Client: The target is a bacterial DUF433 domain-containing protein: MSISIVAEPAPLTVDADGVIRVGGTRVTLDTIVAAFLDGATAEEIAQQYPSLDLADIYAAISYYLRHRPEVEAYLQQRRRLAEEVRRENERRFAPHGVRARLLARRQRRG

The starting antibody Fv, numbered sequentially along each chain, is: VH: EVQLVESGGGLIQPGGSLRLSCVVSGFTVSRARVSWIRQAPGKGLEWVSVIRLLDLIYYADSVKGRFTISRDSSQNTLYLQMNSLRAEDTAVYYCARYHLNTAAWGQGTLVTVSS VL: DIQMTQSPSPLSASVGDRVTITCQASQDIGDNLNWYQQKPGKAPKLLIHDATGLQAGVPSRFSGSGSGTDFTFTISSLQPEDIATYYCQQDDIYSSTFGGGTKVEIK

A model of the two together, with the target as the first chain:
Amino acid sequence: MSISIVAEPAPLTVDADGVIRVGGTRVTLDTIVAAFLDGATAEEIAQQYPSLDLADIYAAISYYLRHRPEVEAYLQQRRRLAEEVRRENERRFAPHGVRARLLARRQRRG
Amino acid sequence: EVQLVESGGGLIQPGGSLRLSCVVSGFTVSRARVSWIRQAPGKGLEWVSVIRLLDLIYYADSVKGRFTISRDSSQNTLYLQMNSLRAEDTAVYYCARYHLNTAAWGQGTLVTVSS
Amino acid sequence: DIQMTQSPSPLSASVGDRVTITCQASQDIGDNLNWYQQKPGKAPKLLIHDATGLQAGVPSRFSGSGSGTDFTFTISSLQPEDIATYYCQQDDIYSSTFGGGTKVEIK
């Protein structure tokens, strides 16, 4: 008797905000990839994120290894988008800028 | 026990070159995230470079094009090749490993760039 | 590049005082923020990882809070051995950025 080799989709879903999450949890692909690139094993990652199934962690890492340009572009885009939102917010709240907003927040405390 | 020991610092003239070494123990350098961080005398910490799994390498803008990070798995050693040195590169240079919410640092090696 | 704005610097306080240091990131970094302590002539020591996680062996008077762009480091009751410079550090796959540091002194 031989096994049947079937295609399995990666346990990755894109939420409404375009964020890729792993294994039906709120843990992001960003988190798994960052930990892997720090040298953490899938088993060590599972200890940190008990909501994740070990198989889903391995699958996320495998997906990254097979799709490095696409995943790295996705992570860069997430970083660029965060920076773009900051710049737009600073323009809308001029003339105070980031430093002025920090000082204003501290002075609001009653 | 995780240990990192830097060496190779010294006095060098501007425009010169120097290679720093960081011998590590307690982990395998090729399977780790290891970084160089520097601190000019009396100043704060400045990240310099990192090498991660899959040889993913990044540099601070201030050193890009002049410094090269590398590692040698056979000697369990991290390197920083520093070329076209400038006075503002004068600092204590640390190597560090970050792993699963812990950090280990060496004690640093002093590089002085002076005419 | 992400910029980290740390305040105050410097800071003087009395033994037993509550000390608060703040750090602001130039963009949302989630909880990817660490706090380091550095004593003169020594390498930095990680106290708090991921904004709130206390390292093993670090006294419970140290704590961290915040997410996104605004982060706070607190010493609930300053001790003489806490005289040091404290740094926040943002860390991502591509780069790392330290705040300018806060030198804490006993007055």

Where does it sit?

Consultant: The heavy chain covers target F36 to G39 and reaches E44, Q48 and Y64 to R68. The light chain meets A34, L37 and a helical stretch from L75 to R86. Every structure and binding outcome here is computed, not measured.

Client: The first step is heavy-chain L53E, in CDR-H2. The leucine rests against target F36, L37 and G39.

Consultant: Computed binding goes down sharply. Glutamate keeps the backbone hydrogen bond to L37 but loses G39, and the antibody repositions. A negative charge probably suits this greasy patch beside target D38 poorly.

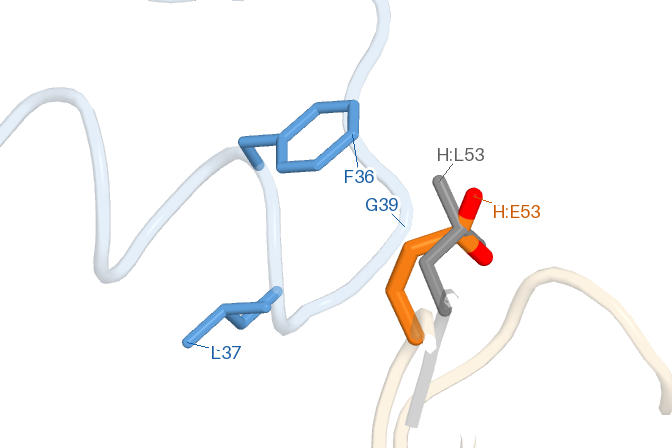
Heavy-chain L53E by target F36, L37 and G39, with the old side chain gray, the new orange and the target blue. Throughout, dashed lines are the polar contacts of just the one model drawn; the text goes by what most predictions agree on, which may be fewer bonds.

Client: What about heavy-chain L56V, whose leucine touches target L37?

Consultant: Predicted binding is essentially unchanged. Valine still reaches L37, so the smaller hydrophobe seems sufficient. Leucine stays.

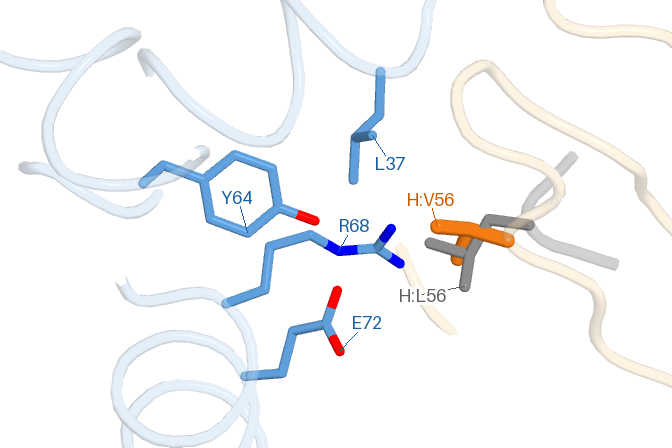
Heavy-chain L56V with target L37, Y64, R68 and E72.

Client: Next come heavy-chain R33N and light-chain I93V. The arginine forms a salt bridge with target D38; the isoleucine contacts A34 and L37.

Consultant: Predicted binding is greatly reduced. The binding position moves, though valine keeps both contacts. Asparagine only hydrogen-bonds to D38, making the lost charge pair the likelier cause.

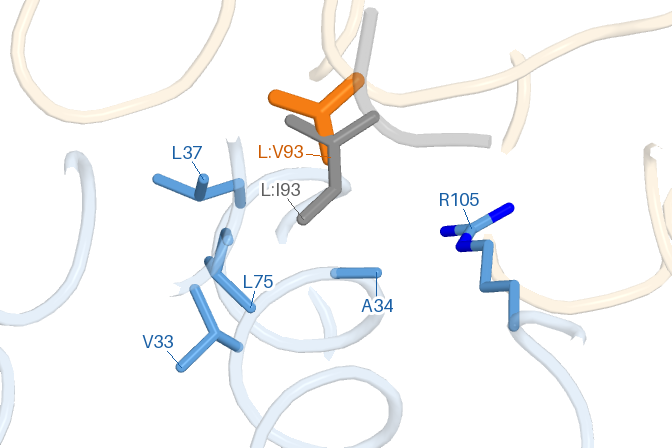
Light-chain I93V with target A34, L37 and L75.

Client: And heavy-chain R31H with L100Y? R31 grazes target G39, while L100 lies against E44.

Consultant: Computed binding goes down. Histidine still grazes G39; tyrosine keeps E44 and hydrogen-bonds to target Q47. These contacts don't explain the decline.

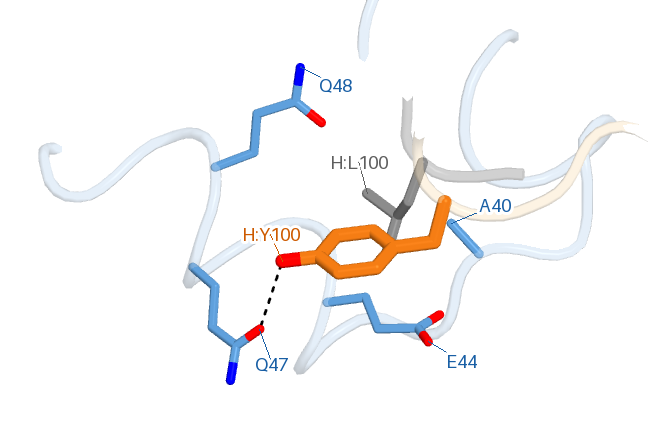
Heavy-chain L100Y with target E44, Q47 and Q48.

Client: Light-chain Q27I replaces a glutamine touching target A82, E83 and R86.

Consultant: Computed binding holds about level. Isoleucine retains only R86, suggesting the other contacts contribute little. The edit is not kept.

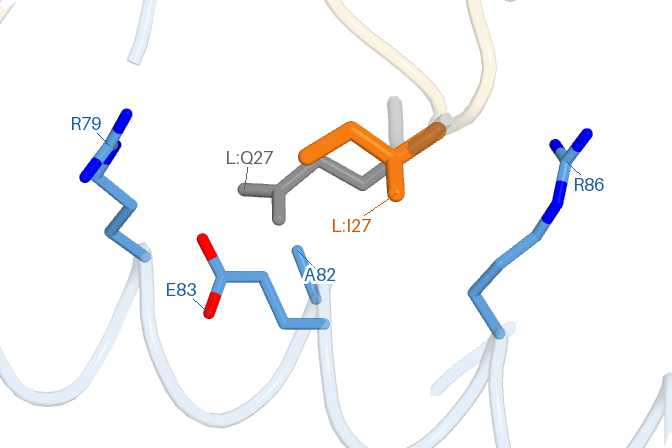
Light-chain Q27I with target A82, E83 and R86.

Client: How do heavy-chain R52H and L56P fare? Both old residues contact target L37, and R52 also pairs with D38.

Consultant: Together they are predicted to diminish binding severely. Histidine only brushes L37, proline leaves it, and the antibody resettles with heavy-chain L54 off L37 too. Uncovering that leucine is a plausible cause.

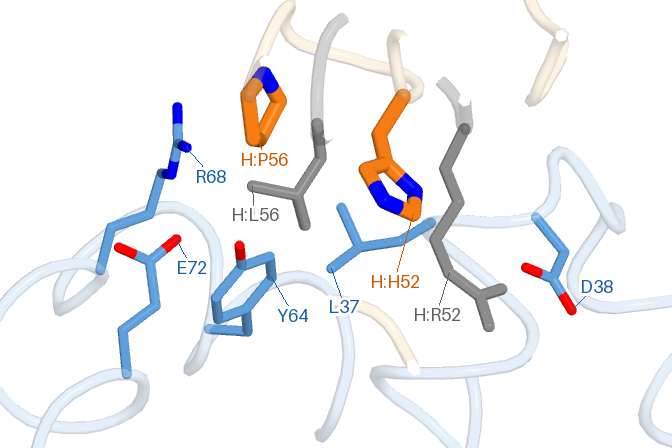
Heavy-chain R52H and L56P with target L37, D38 and R68.

Client: Take heavy-chain R33Y and L100R, at the contacts with target D38 and E44 respectively.

Consultant: Predicted binding falls steeply. No reliable arrangement emerges, so contacts cannot be read. Tyrosine cannot form the D38 salt bridge, but either edit could be responsible.

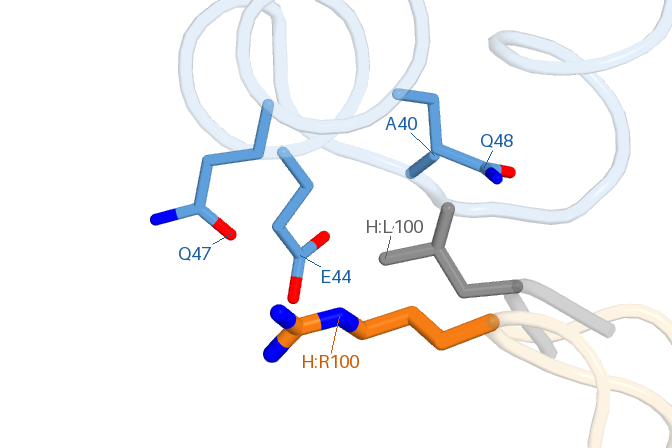
Heavy-chain L100R, overlaid on the earlier design's pose, by target E44 and Q48.

Client: Then heavy-chain R33W, again at target D38, with light-chain Y94K, where tyrosine lies along L75, Q76 and R79?

Consultant: Computed binding goes far down, and the complex is too uncertain to interpret. Losing the charge pair may hurt, as may placing lysine near positive R79.

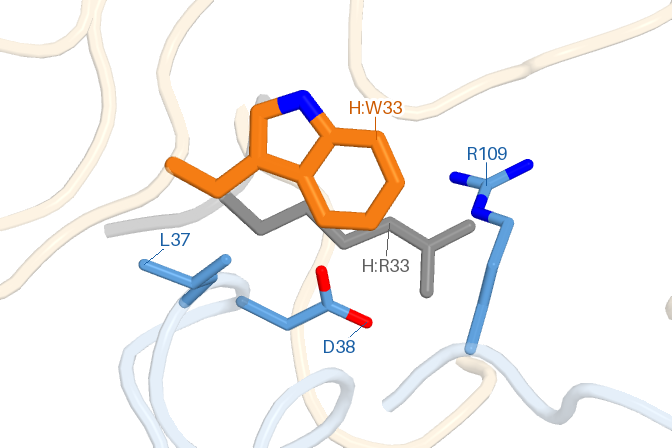
Heavy-chain R33W with target L37 and D38.

Client: Now heavy-chain L53Q and light-chain Y94F. The leucine meets target F36, L37 and G39; the tyrosine, L75, Q76 and R79.

Consultant: Predicted binding is improved, and both edits enter the best design so far. Glutamine adds a hydrogen bond to the F36 backbone, which it can donate without glutamate's charge. Phenylalanine keeps tyrosine's contacts, so the hydroxyl looks dispensable. Either edit could supply the gain.

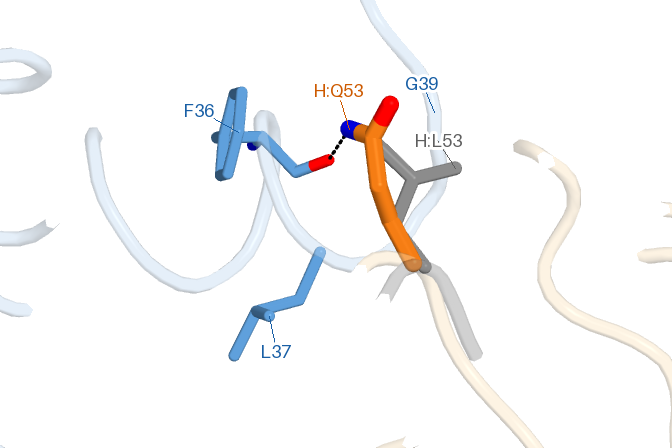
Heavy-chain L53Q with target F36, L37 and G39.

Client: Light-chain S95E changes a serine that hydrogen-bonds to target R79.

Consultant: Predicted binding hardly moves. Glutamate forms a salt bridge with R79, perhaps adding little because light-chain D92 already pairs with it. Serine remains.

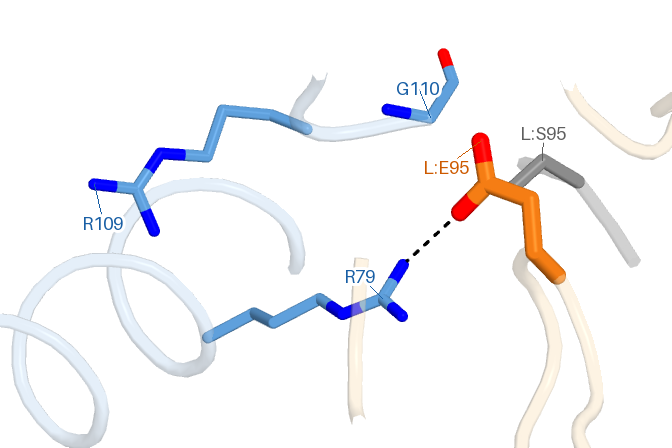
Light-chain S95E with target R79.

Client: What of light-chain D28Y, in CDR-L1? The aspartate just skims target A82.

Consultant: This is predicted to boost binding, and it joins the best design so far. Tyrosine lies against A82 and R86, with a backbone hydrogen bond to E83, although light-chain S26 and Q27 lose R86. The ring probably covers the helix better, while removing an acid near E83.

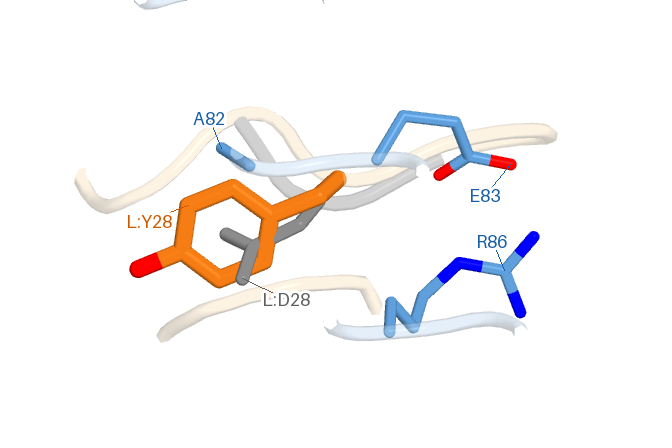
Light-chain D28Y, with the old binder overlaid on the new pose, by target A82, E83 and R86.

Client: And light-chain D92T, at the salt bridge to target R79?

Consultant: Computed binding goes down. Threonine scarcely reaches R79, and light-chain F94 loses that contact too. The acid likely holds the arginine in place.

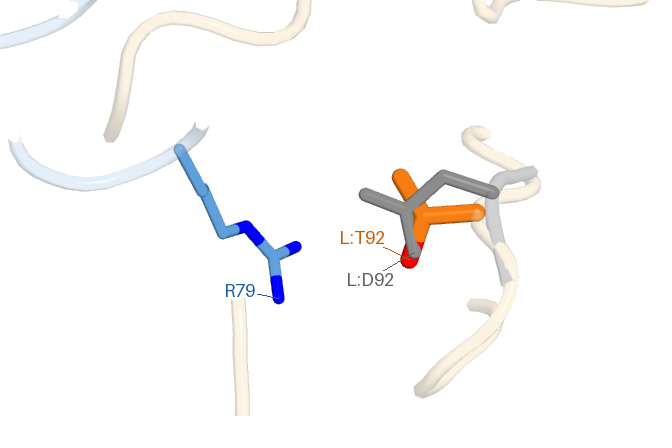
Light-chain D92T with target R79.

Client: Consider heavy-chain R52Y with light-chain Q27K. The arginine contacts target L37 and pairs with D38; the glutamine now touches E83.

Consultant: Computed binding goes up, making this the best design so far. Tyrosine keeps L37 without the salt bridge, while heavy-chain R33 gains a backbone hydrogen bond to D38. Lysine touches E83, where positive charge may help. Their shares are unclear, but the second bridge to D38 appears expendable.

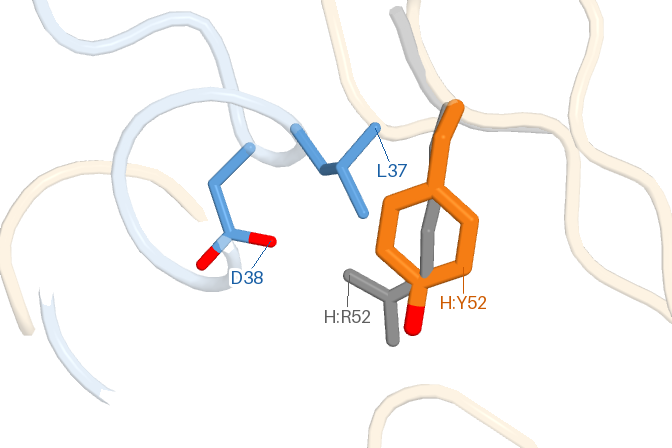
Heavy-chain R52Y with target L37 and D38.

Client: What about heavy-chain Q53L and light-chain I93L? The glutamine hydrogen-bonds to target F36 and L37; the isoleucine contacts A34 and L37.

Consultant: Predicted binding is reduced. Heavy-chain L53 regains G39 but lacks the F36 hydrogen bond, and light-chain L93 loses A34. Either loss could matter.

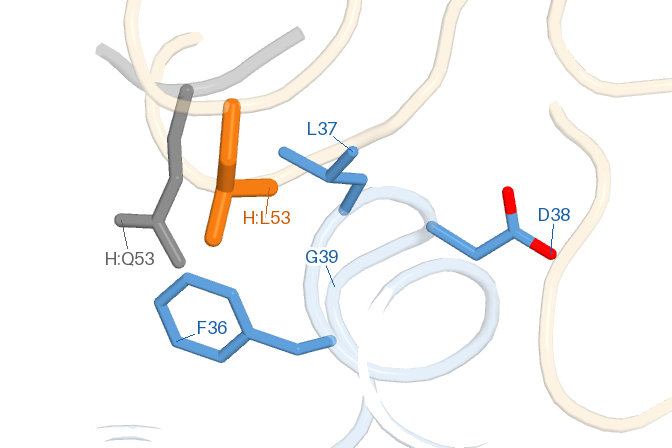
Heavy-chain Q53L with target F36, L37 and G39.

Client: And heavy-chain L100Y with light-chain D92N? The leucine touches target E44; the aspartate pairs with R79.

Consultant: The pair is predicted to diminish binding greatly. Tyrosine moves onto target A35, A40 and Q48, asparagine loses the salt bridge, and backbone hydrogen bonds to L37 and D38 disappear. Removing the acid fits the D92T result, though tyrosine's bulk may contribute.

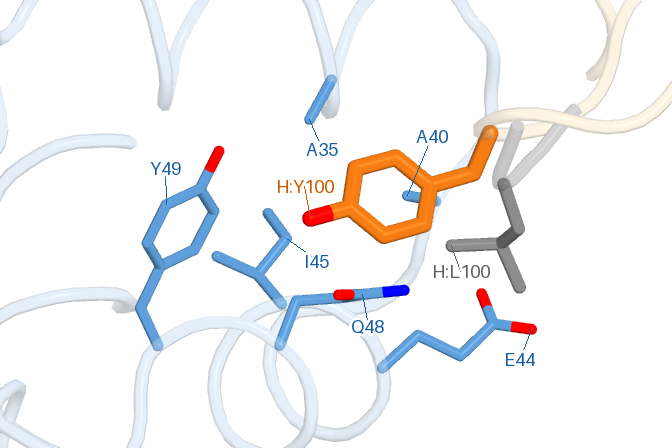
Heavy-chain L100Y with target A35, A40 and Q48.

Client: Which design comes out best overall?

Consultant: The one carrying heavy-chain R52Y and L53Q with light-chain Q27K, D28Y and Y94F. Its predicted binding is greatly improved over the start, with a confidently modelled interface. Its sequence is: VH: EVQLVESGGGLIQPGGSLRLSCVVSGFTVSRARVSWIRQAPGKGLEWVSVIYQLDLIYYADSVKGRFTISRDSSQNTLYLQMNSLRAEDTAVYYCARYHLNTAAWGQGTLVTVSS VL: DIQMTQSPSPLSASVGDRVTITCQASKYIGDNLNWYQQKPGKAPKLLIHDATGLQAGVPSRFSGSGSGTDFTFTISSLQPEDIATYYCQQDDIFSSTFGGGTKVEIK

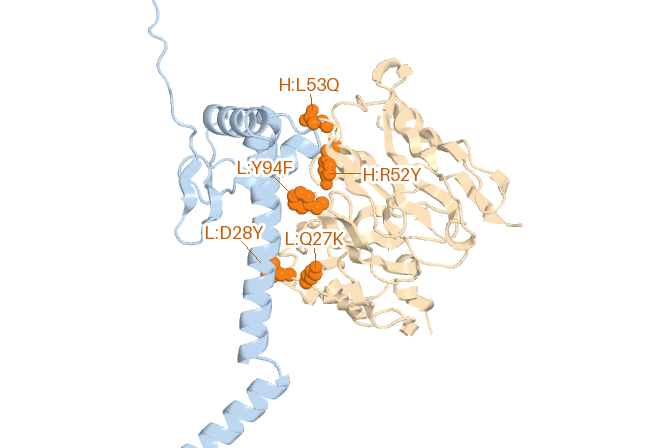
The final complex, target pale blue and binder pale orange, with changed side chains as orange spheres.

Client: So what does this target want?

Consultant: The predictions favor one charged partner each for target D38 and R79: heavy-chain R33 and light-chain D92. Around target F36 and L37, they favor heavy-chain Y52, a neutral hydrogen-bond donor at 53 and hydrophobes at 54 and 56, alongside light-chain I93. Along the L75 to R86 helix, they favor aromatic rings at light-chain 28 and 94, perhaps with lysine at 27. Single edits support D92 and Y28 most directly.

They disfavor glutamate at heavy-chain 53 and losing the acid at light-chain 92. Replacing heavy-chain R33 or L100 also consistently lowers predicted binding, though always alongside another edit.